# Designing a minibinder against small archaeal modifier protein 2

The target was small archaeal modifier protein 2 from Methanosarcinaceae.

Target sequence: MSKKVHVRIQAGALCGAMEEISEQTVEIGENLTYENLLDILGINDGTVIVLNEGNAVPLDGIISSDKLTVMRVVSGG

Starting binder sequence: PEYYAQALELLYDLIVNTAGEMSKRNLRQVLRLFRRTLRILEERTDDEAQIRMFRSMFEEMKRIVAAQ

Predicted complex (target, then binder):
């Protein structure tokens, strides 16, 4: 019923911010979208790219892998 | 600057490869993020040819999204 997804959050040098990488595992229900996951994580979906094995995925798609990367691109402010 | 160029290429590939499977809301979000990211790259690089290339890519992406 639920699955665990390993999420790596990657922040480049965003406008002078320190580069940080954080990792966490999130347990989600079936049929959650990448958008839903970002909401759970408190991440503005308009500021990031979600990668599956190095490829960007549409955020309204159903999560189909057990590993993903959230690439921060722009600041929320 | 290579981080932002990489991001722009990823967004372009996403639109070109999957626009038909994306909602209009998500398509517009991708266009907006591309534009914002390109403006950051413009401030970080002197490579005018690269910037012209990404601007052309943005125009193509807009046409693809409008065709949906």
């Amino acid at each position: 019923m639920s699955k665990k997804v390993h999420v790596r959050i990657q922040a480049g040098a965003l406008c002078g911010a320190m580069e940080e990488i954080s990792e966490q595992t999130v347990e989600i229900g079936e049929n959650l979208t990448y958008e839903n996951l970002l909401d759970i994580l408190g991440i503005n979906d308009g500021t990031v790219i979600v990668l599956n094995e190095g490829n960007a995925v549409p955020l309204d798609g159903i999560i189909s892998s057990d590993k993903l990367t959230v690439m921060r691109v722009v600041s929320g402010g | 600057p290579e981080y932002y160029a990489q991001a722009l290429e990823l967004l372009y590939d996403l639109i070109v490869n999957t626009a038909g499977e994306m909602s209009k809301r998500n398509l517009r979000q991708v266009l907006r993020l591309f534009r914002r990211t390109l403006r950051i790259l413009e401030e970080r690089t002197d490579d005018e040819a690269q910037i012209r290339m990404f601007r052309s890519m943005f125009e193509e992406m807009k046409r693809i999204v409008a065709a949906q």

Every structure and every effect on binding described here was predicted by computation, not measured.

## Around target P58 and D45

Trial 1 introduced the binder mutations T18H and Q29R, which together outperformed the starting design in silico. In helix 1, T18 had only grazed target P58, whereas the larger histidine rested against it. In helix 2, Q29 had hydrogen-bonded to target D45, and arginine instead lay along D45 and G46. Either ring packing or a positive charge near an acid could have helped. This design became the reference, the running best on which further mutations were made.

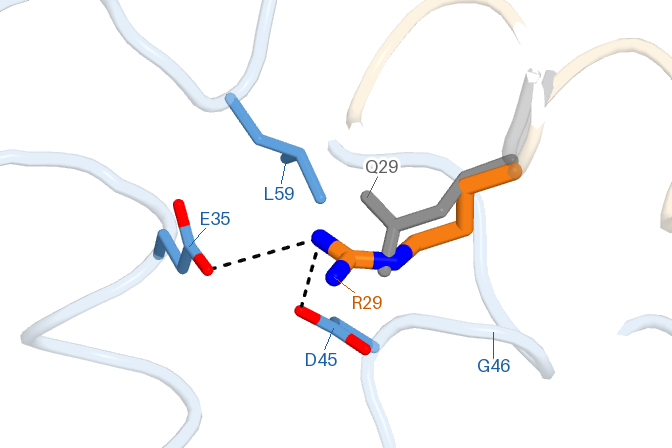
Q29R beside target E35, D45, G46 and L59, with the old side chain gray, the new one orange and target residues blue. Here and below, any dashes link polar atoms that lie close in one sampled model; the description keeps to bonds found in a majority of the models.

Trial 2 paired E9R with L27I and ranked level with the reference, so neither was kept. Neither position held a lasting contact with the target before or after, which probably explains why even a charge reversal mattered little.

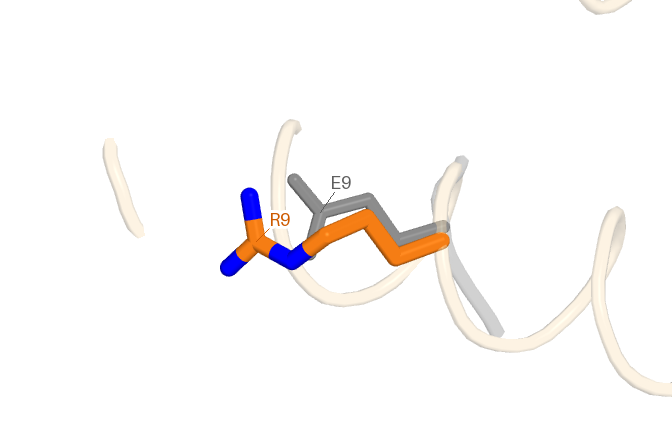
E9R, with no target residue near enough to draw.

## The target's strands

In trial 3, L10M and L33Q underperformed in silico and were dropped. Methionine preserved the contacts of binder L10 with target I49, L51 and M71. Glutamine gave up the packing of L33 against target T47, V73 and V74 for a hydrogen bond to the V48 backbone, and binder Y3 stopped packing against target R72. A polar amide was plausibly a poor cover for two valines, although the mutations were not tested separately.

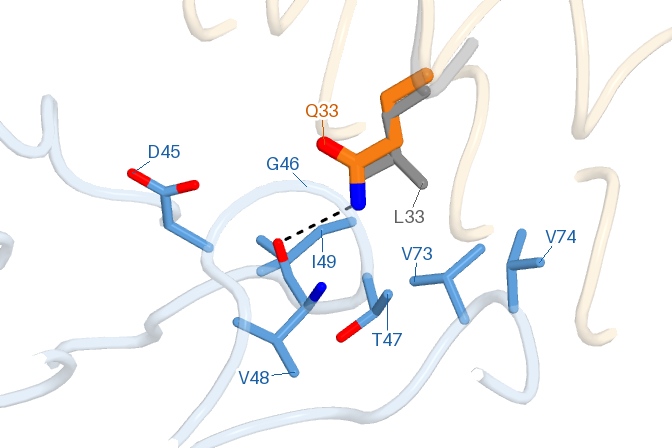
L33Q among target D45, G46, T47, V48, I49, V73 and V74.

## The target loop from A56 to D60

Trial 4, S23H with R29K, left the ranking essentially unchanged, and the reference stood. Binder S23 had hydrogen-bonded to target D60 through both side chain and backbone; histidine kept only the backbone bond. Lysine replaced the arginine's packing with a salt bridge to target D45, and binder N26 gained a hydrogen bond to target E35. The serine hydroxyl seemed dispensable, unless these gains masked its loss.

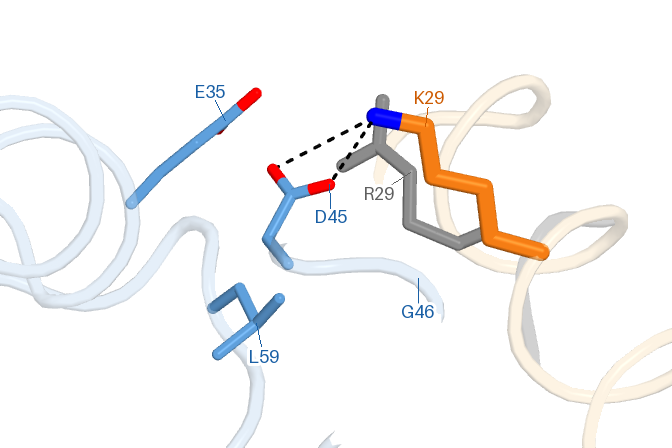
R29K near target E35, D45, G46 and L59.

Trial 5 combined L14Y and S23N, ranked far worse and was discarded. Like binder L14, tyrosine lay against target A56, V57 and P58, and it added a hydrogen bond to the V57 backbone. However, N23 hardly reached target D60, binder H18 and M22 came off P58, and binder N26 no longer packed against D60. The bulkier ring, the altered binder loop or both may have loosened this region by more than one new bond could repay.

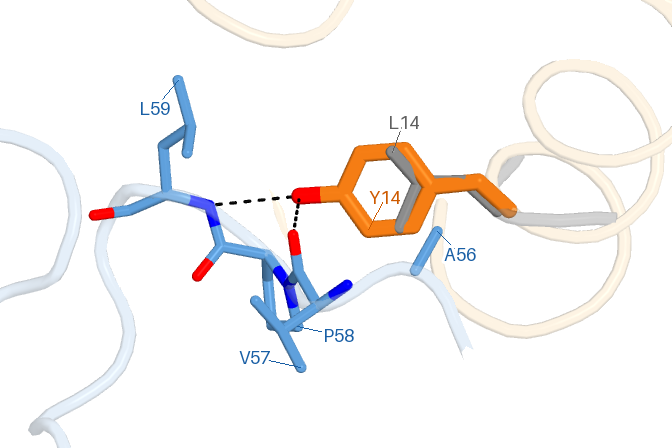
Binder L14Y against target A56, V57, P58 and L59.

## The surface around target V73 and I49

The single mutation T37K, in trial 6, underperformed the reference by a wide margin in silico and was rejected. Threonine had sat against target V73. With lysine, the complex could not be modelled reliably, so its contacts were unknown. A long, charged side chain probably fitted badly where a short one had met a nonpolar surface.

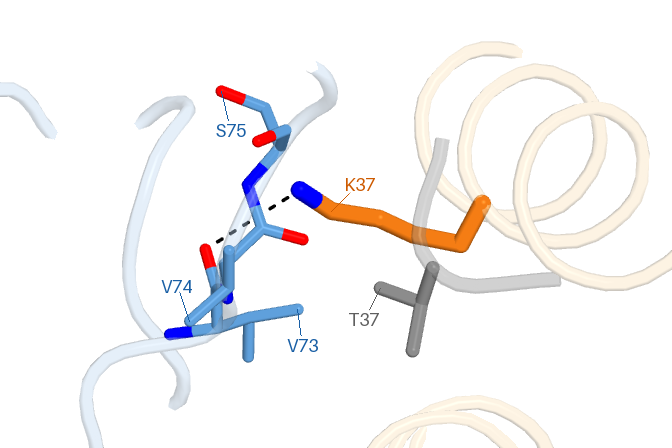
T37K with target V73, V74 and S75.

Trial 7 made L10S and R25E; the pair ranked worse and was set aside. Serine only brushed target I49, L51 and A56, where leucine had covered I49, L51 and M71. Glutamate lost the salt bridge from binder R25 to target E35. Elsewhere, binder Y3 gained contact with target V73 and binder Y4 with target L14, while binder T37 lost V73. Reduced hydrophobic burial and the broken charge pair were both plausible causes.

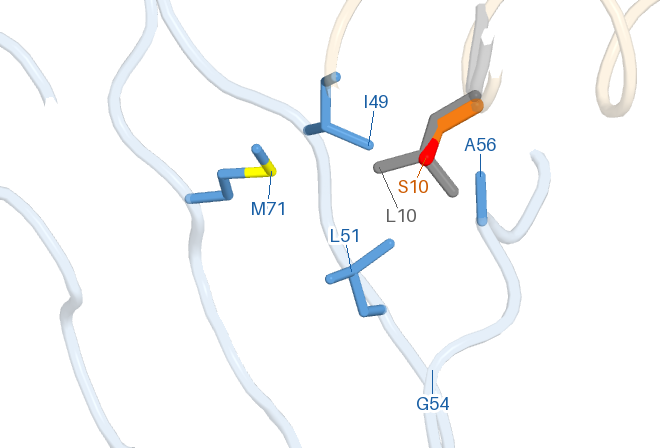
L10S facing target I49, L51, G54, A56 and M71.

## Binder helix 3 and the turn into helix 2

Q50E, in trial 8, made no appreciable difference to the ranking and was not retained. This helix 3 position had no persistent target contact as either amide or acid, so the added charge apparently had little to act on.

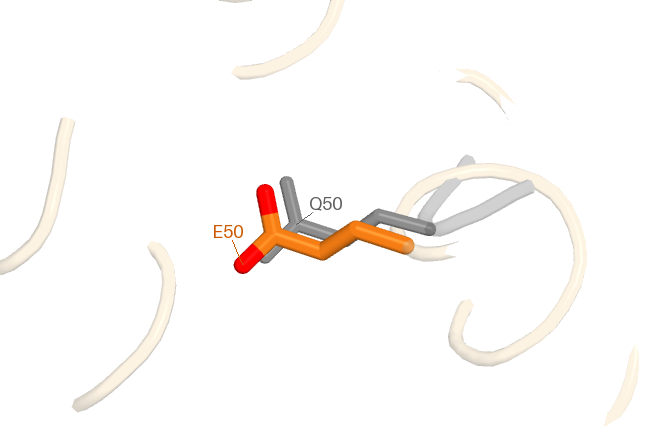
Q50E, with no target residue within drawing range.

With E21K and N26I, trial 9 ranked far worse than the reference, which stayed in place. Binder N26 had packed against target D60 and hydrogen-bonded to it, a bond that an isoleucine side chain cannot make. I26 lay against target M18 instead, and position 21 went from skimming target P58 and D60 to skimming A13. Binder R29 also left target D45 and G46. The new partners suggested that the binder had shifted, perhaps for want of a polar anchor at D60, though E21K could have contributed.

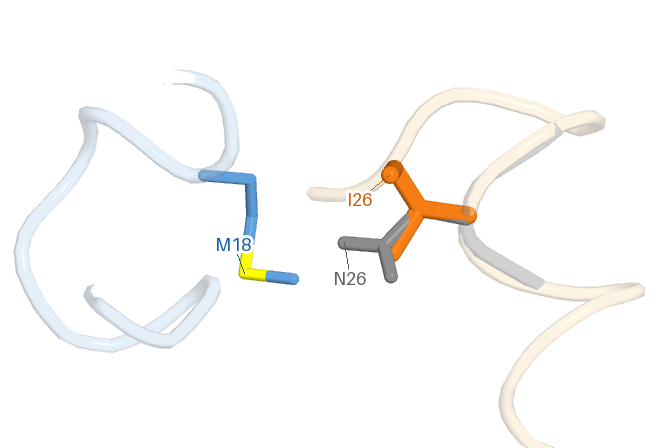
N26I near target M18, with the old binder laid onto the new pose.

Trial 10 tested M57R, which ranked about the same and was not carried forward. Neither methionine nor arginine engaged the target steadily, consistent with this part of helix 3 lying outside the interface.

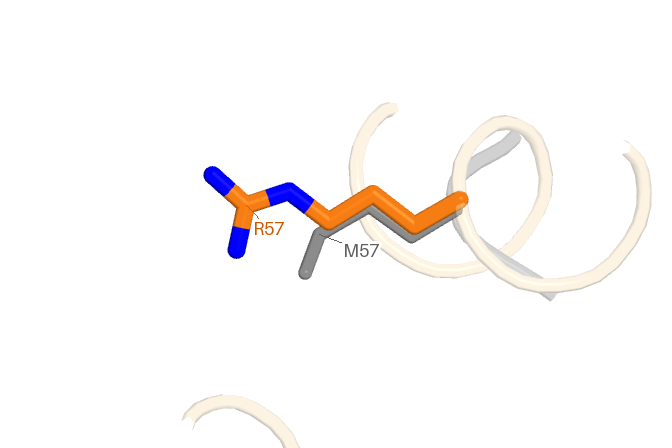
M57R, with no target residue close enough to appear.

In trial 11, S23D and N26D underperformed severely in silico, and both were dropped. The two original residues had hydrogen-bonded to target D60. Now the binder adopted a different pose, with D23 making no stable contact and D26 scarcely reaching target A13. Two carboxylates placed opposite an aspartate would be expected to repel it, and they also removed side-chain hydrogen-bond donors.

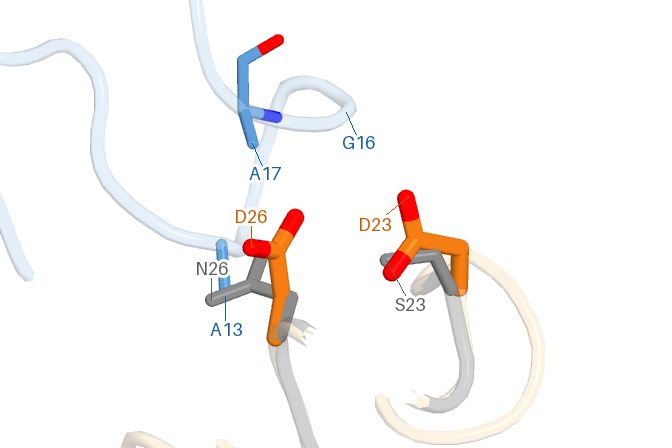
N26D and S23D with target A13, G16 and A17, the old binder superimposed on the new pose.

## The binder's N-terminal end and helix 2

Trial 12 introduced P1S, which ranked better and became the new reference, with H18 and R29 retained. Neither proline nor serine made a sustained contact with the target, so contacts at this position did not explain the gain.

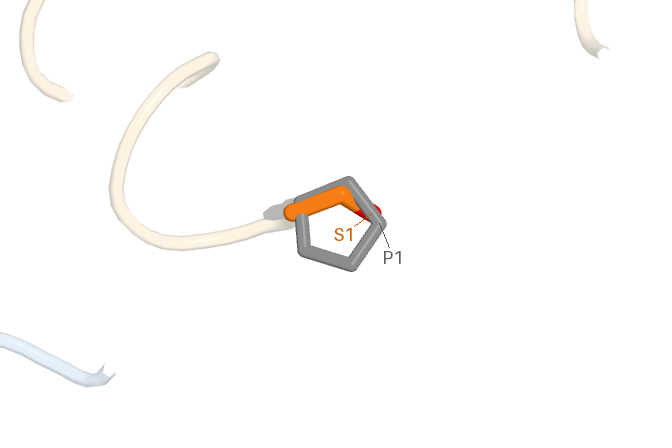
P1S, with no target residue near enough to show.

Y3F and R44E, in trial 13, ranked on a par with the new reference and were not adopted. Binder Y3 had hydrogen-bonded to the backbone of target Q10, G12 and R72, while packing against those residues, A13 and M71. Phenylalanine, lacking the hydroxyl, lost the bonds but lay against target G12, M71 and V73. Position 44 had no regular contact in either form. The aromatic ring therefore seemed sufficient at position 3.

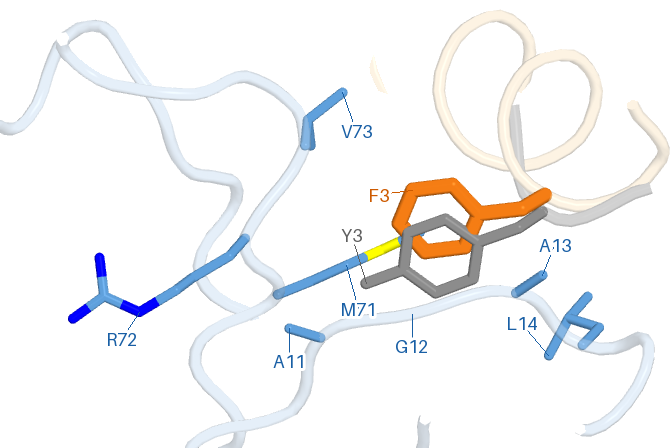
Y3F among target A11, G12, A13, L14, M71, R72 and V73.

Trial 14 brought R29Y together with I40S and underperformed in silico, leaving the reference unchanged. In that reference, R29 hydrogen-bonded to the backbone of target D45 and V48 and lay along D45, G46 and L59; tyrosine kept only the packing with D45. Serine lost the hydrophobic contact of I40 with target V74. Binder N26 also switched its hydrogen bond from target D60 to the L59 backbone. Either mutation could have been responsible.

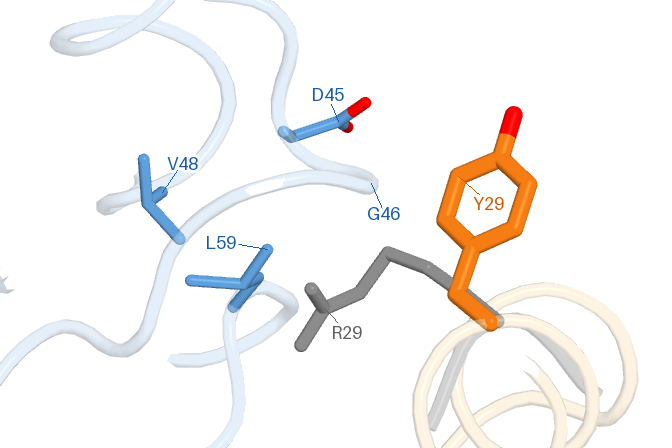
R29Y beside target D45, G46, V48 and L59.

Trial 15, Y4M with R29S, roughly matched the reference and did not replace it. Binder position 4 touched the target only lightly with either residue, near target L14 and V73. S29 merely grazed target G46, and binder N26 again switched from target D60 to L59. Losing the arginine's contacts thus appeared to cost little. In hindsight, this pointed toward I40S or the tyrosine's bulk in trial 14, without isolating either.

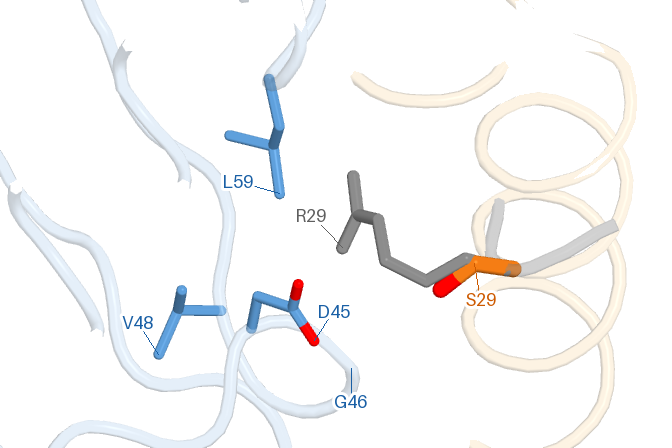
R29S beside target D45, G46, V48 and L59.

In trial 16, Y4F and Q6N ranked neither clearly better nor worse, and the reference was kept. Phenylalanine settled against target L14, which tyrosine had only brushed, while the shorter asparagine lost the contact of binder Q6 with target M71. The changes may have offset each other, or both may have been minor.

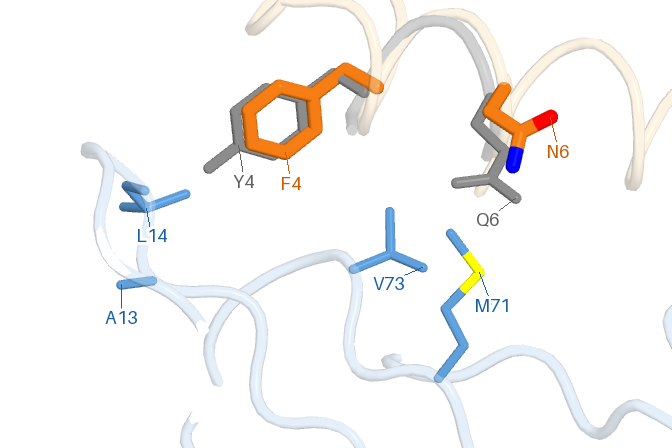
Y4F and Q6N with target A13, L14, M71 and V73.

## The interface as a whole

The best design came from trial 12 and carried P1S, T18H and Q29R. It ranked far better than the start, and its interface was predicted with confidence.

Final binder sequence: SEYYAQALELLYDLIVNHAGEMSKRNLRRVLRLFRRTLRILEERTDDEAQIRMFRSMFEEMKRIVAAQ

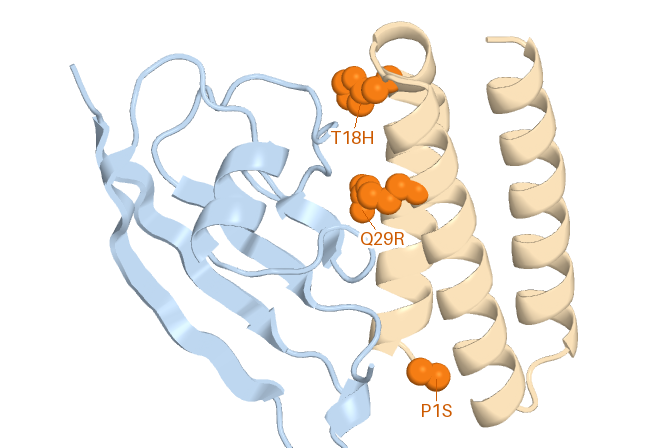
The final complex, with the target pale blue, the binder pale orange and side chains that differ from the start as orange spheres.

The predictions favored nonpolar cover for the target's hydrophobic surface: binder L10 and L11 over target I49, L51 and M71, binder L14 against target A56 to P58, and binder L33 and I40, with the compact T37, around target V73 and V74. Binder H18 and M22 added packing at target P58, and position 3 accepted either tyrosine or phenylalanine. At the acidic residues, the predictions favored neutral hydrogen-bond donors, binder S23 and N26, opposite target D60, and a basic R25 near target E35 and D45. Position 29 was more forgiving, with arginine, lysine and serine appearing in similarly ranked designs.

The clearest thing to avoid was lysine at binder position 37. Evidence from paired mutations also argued against acids at 23 and 26, isoleucine at 26, glutamate at 25, tyrosine at 14 alongside asparagine at 23, and polar replacements at 10, 33 and 40.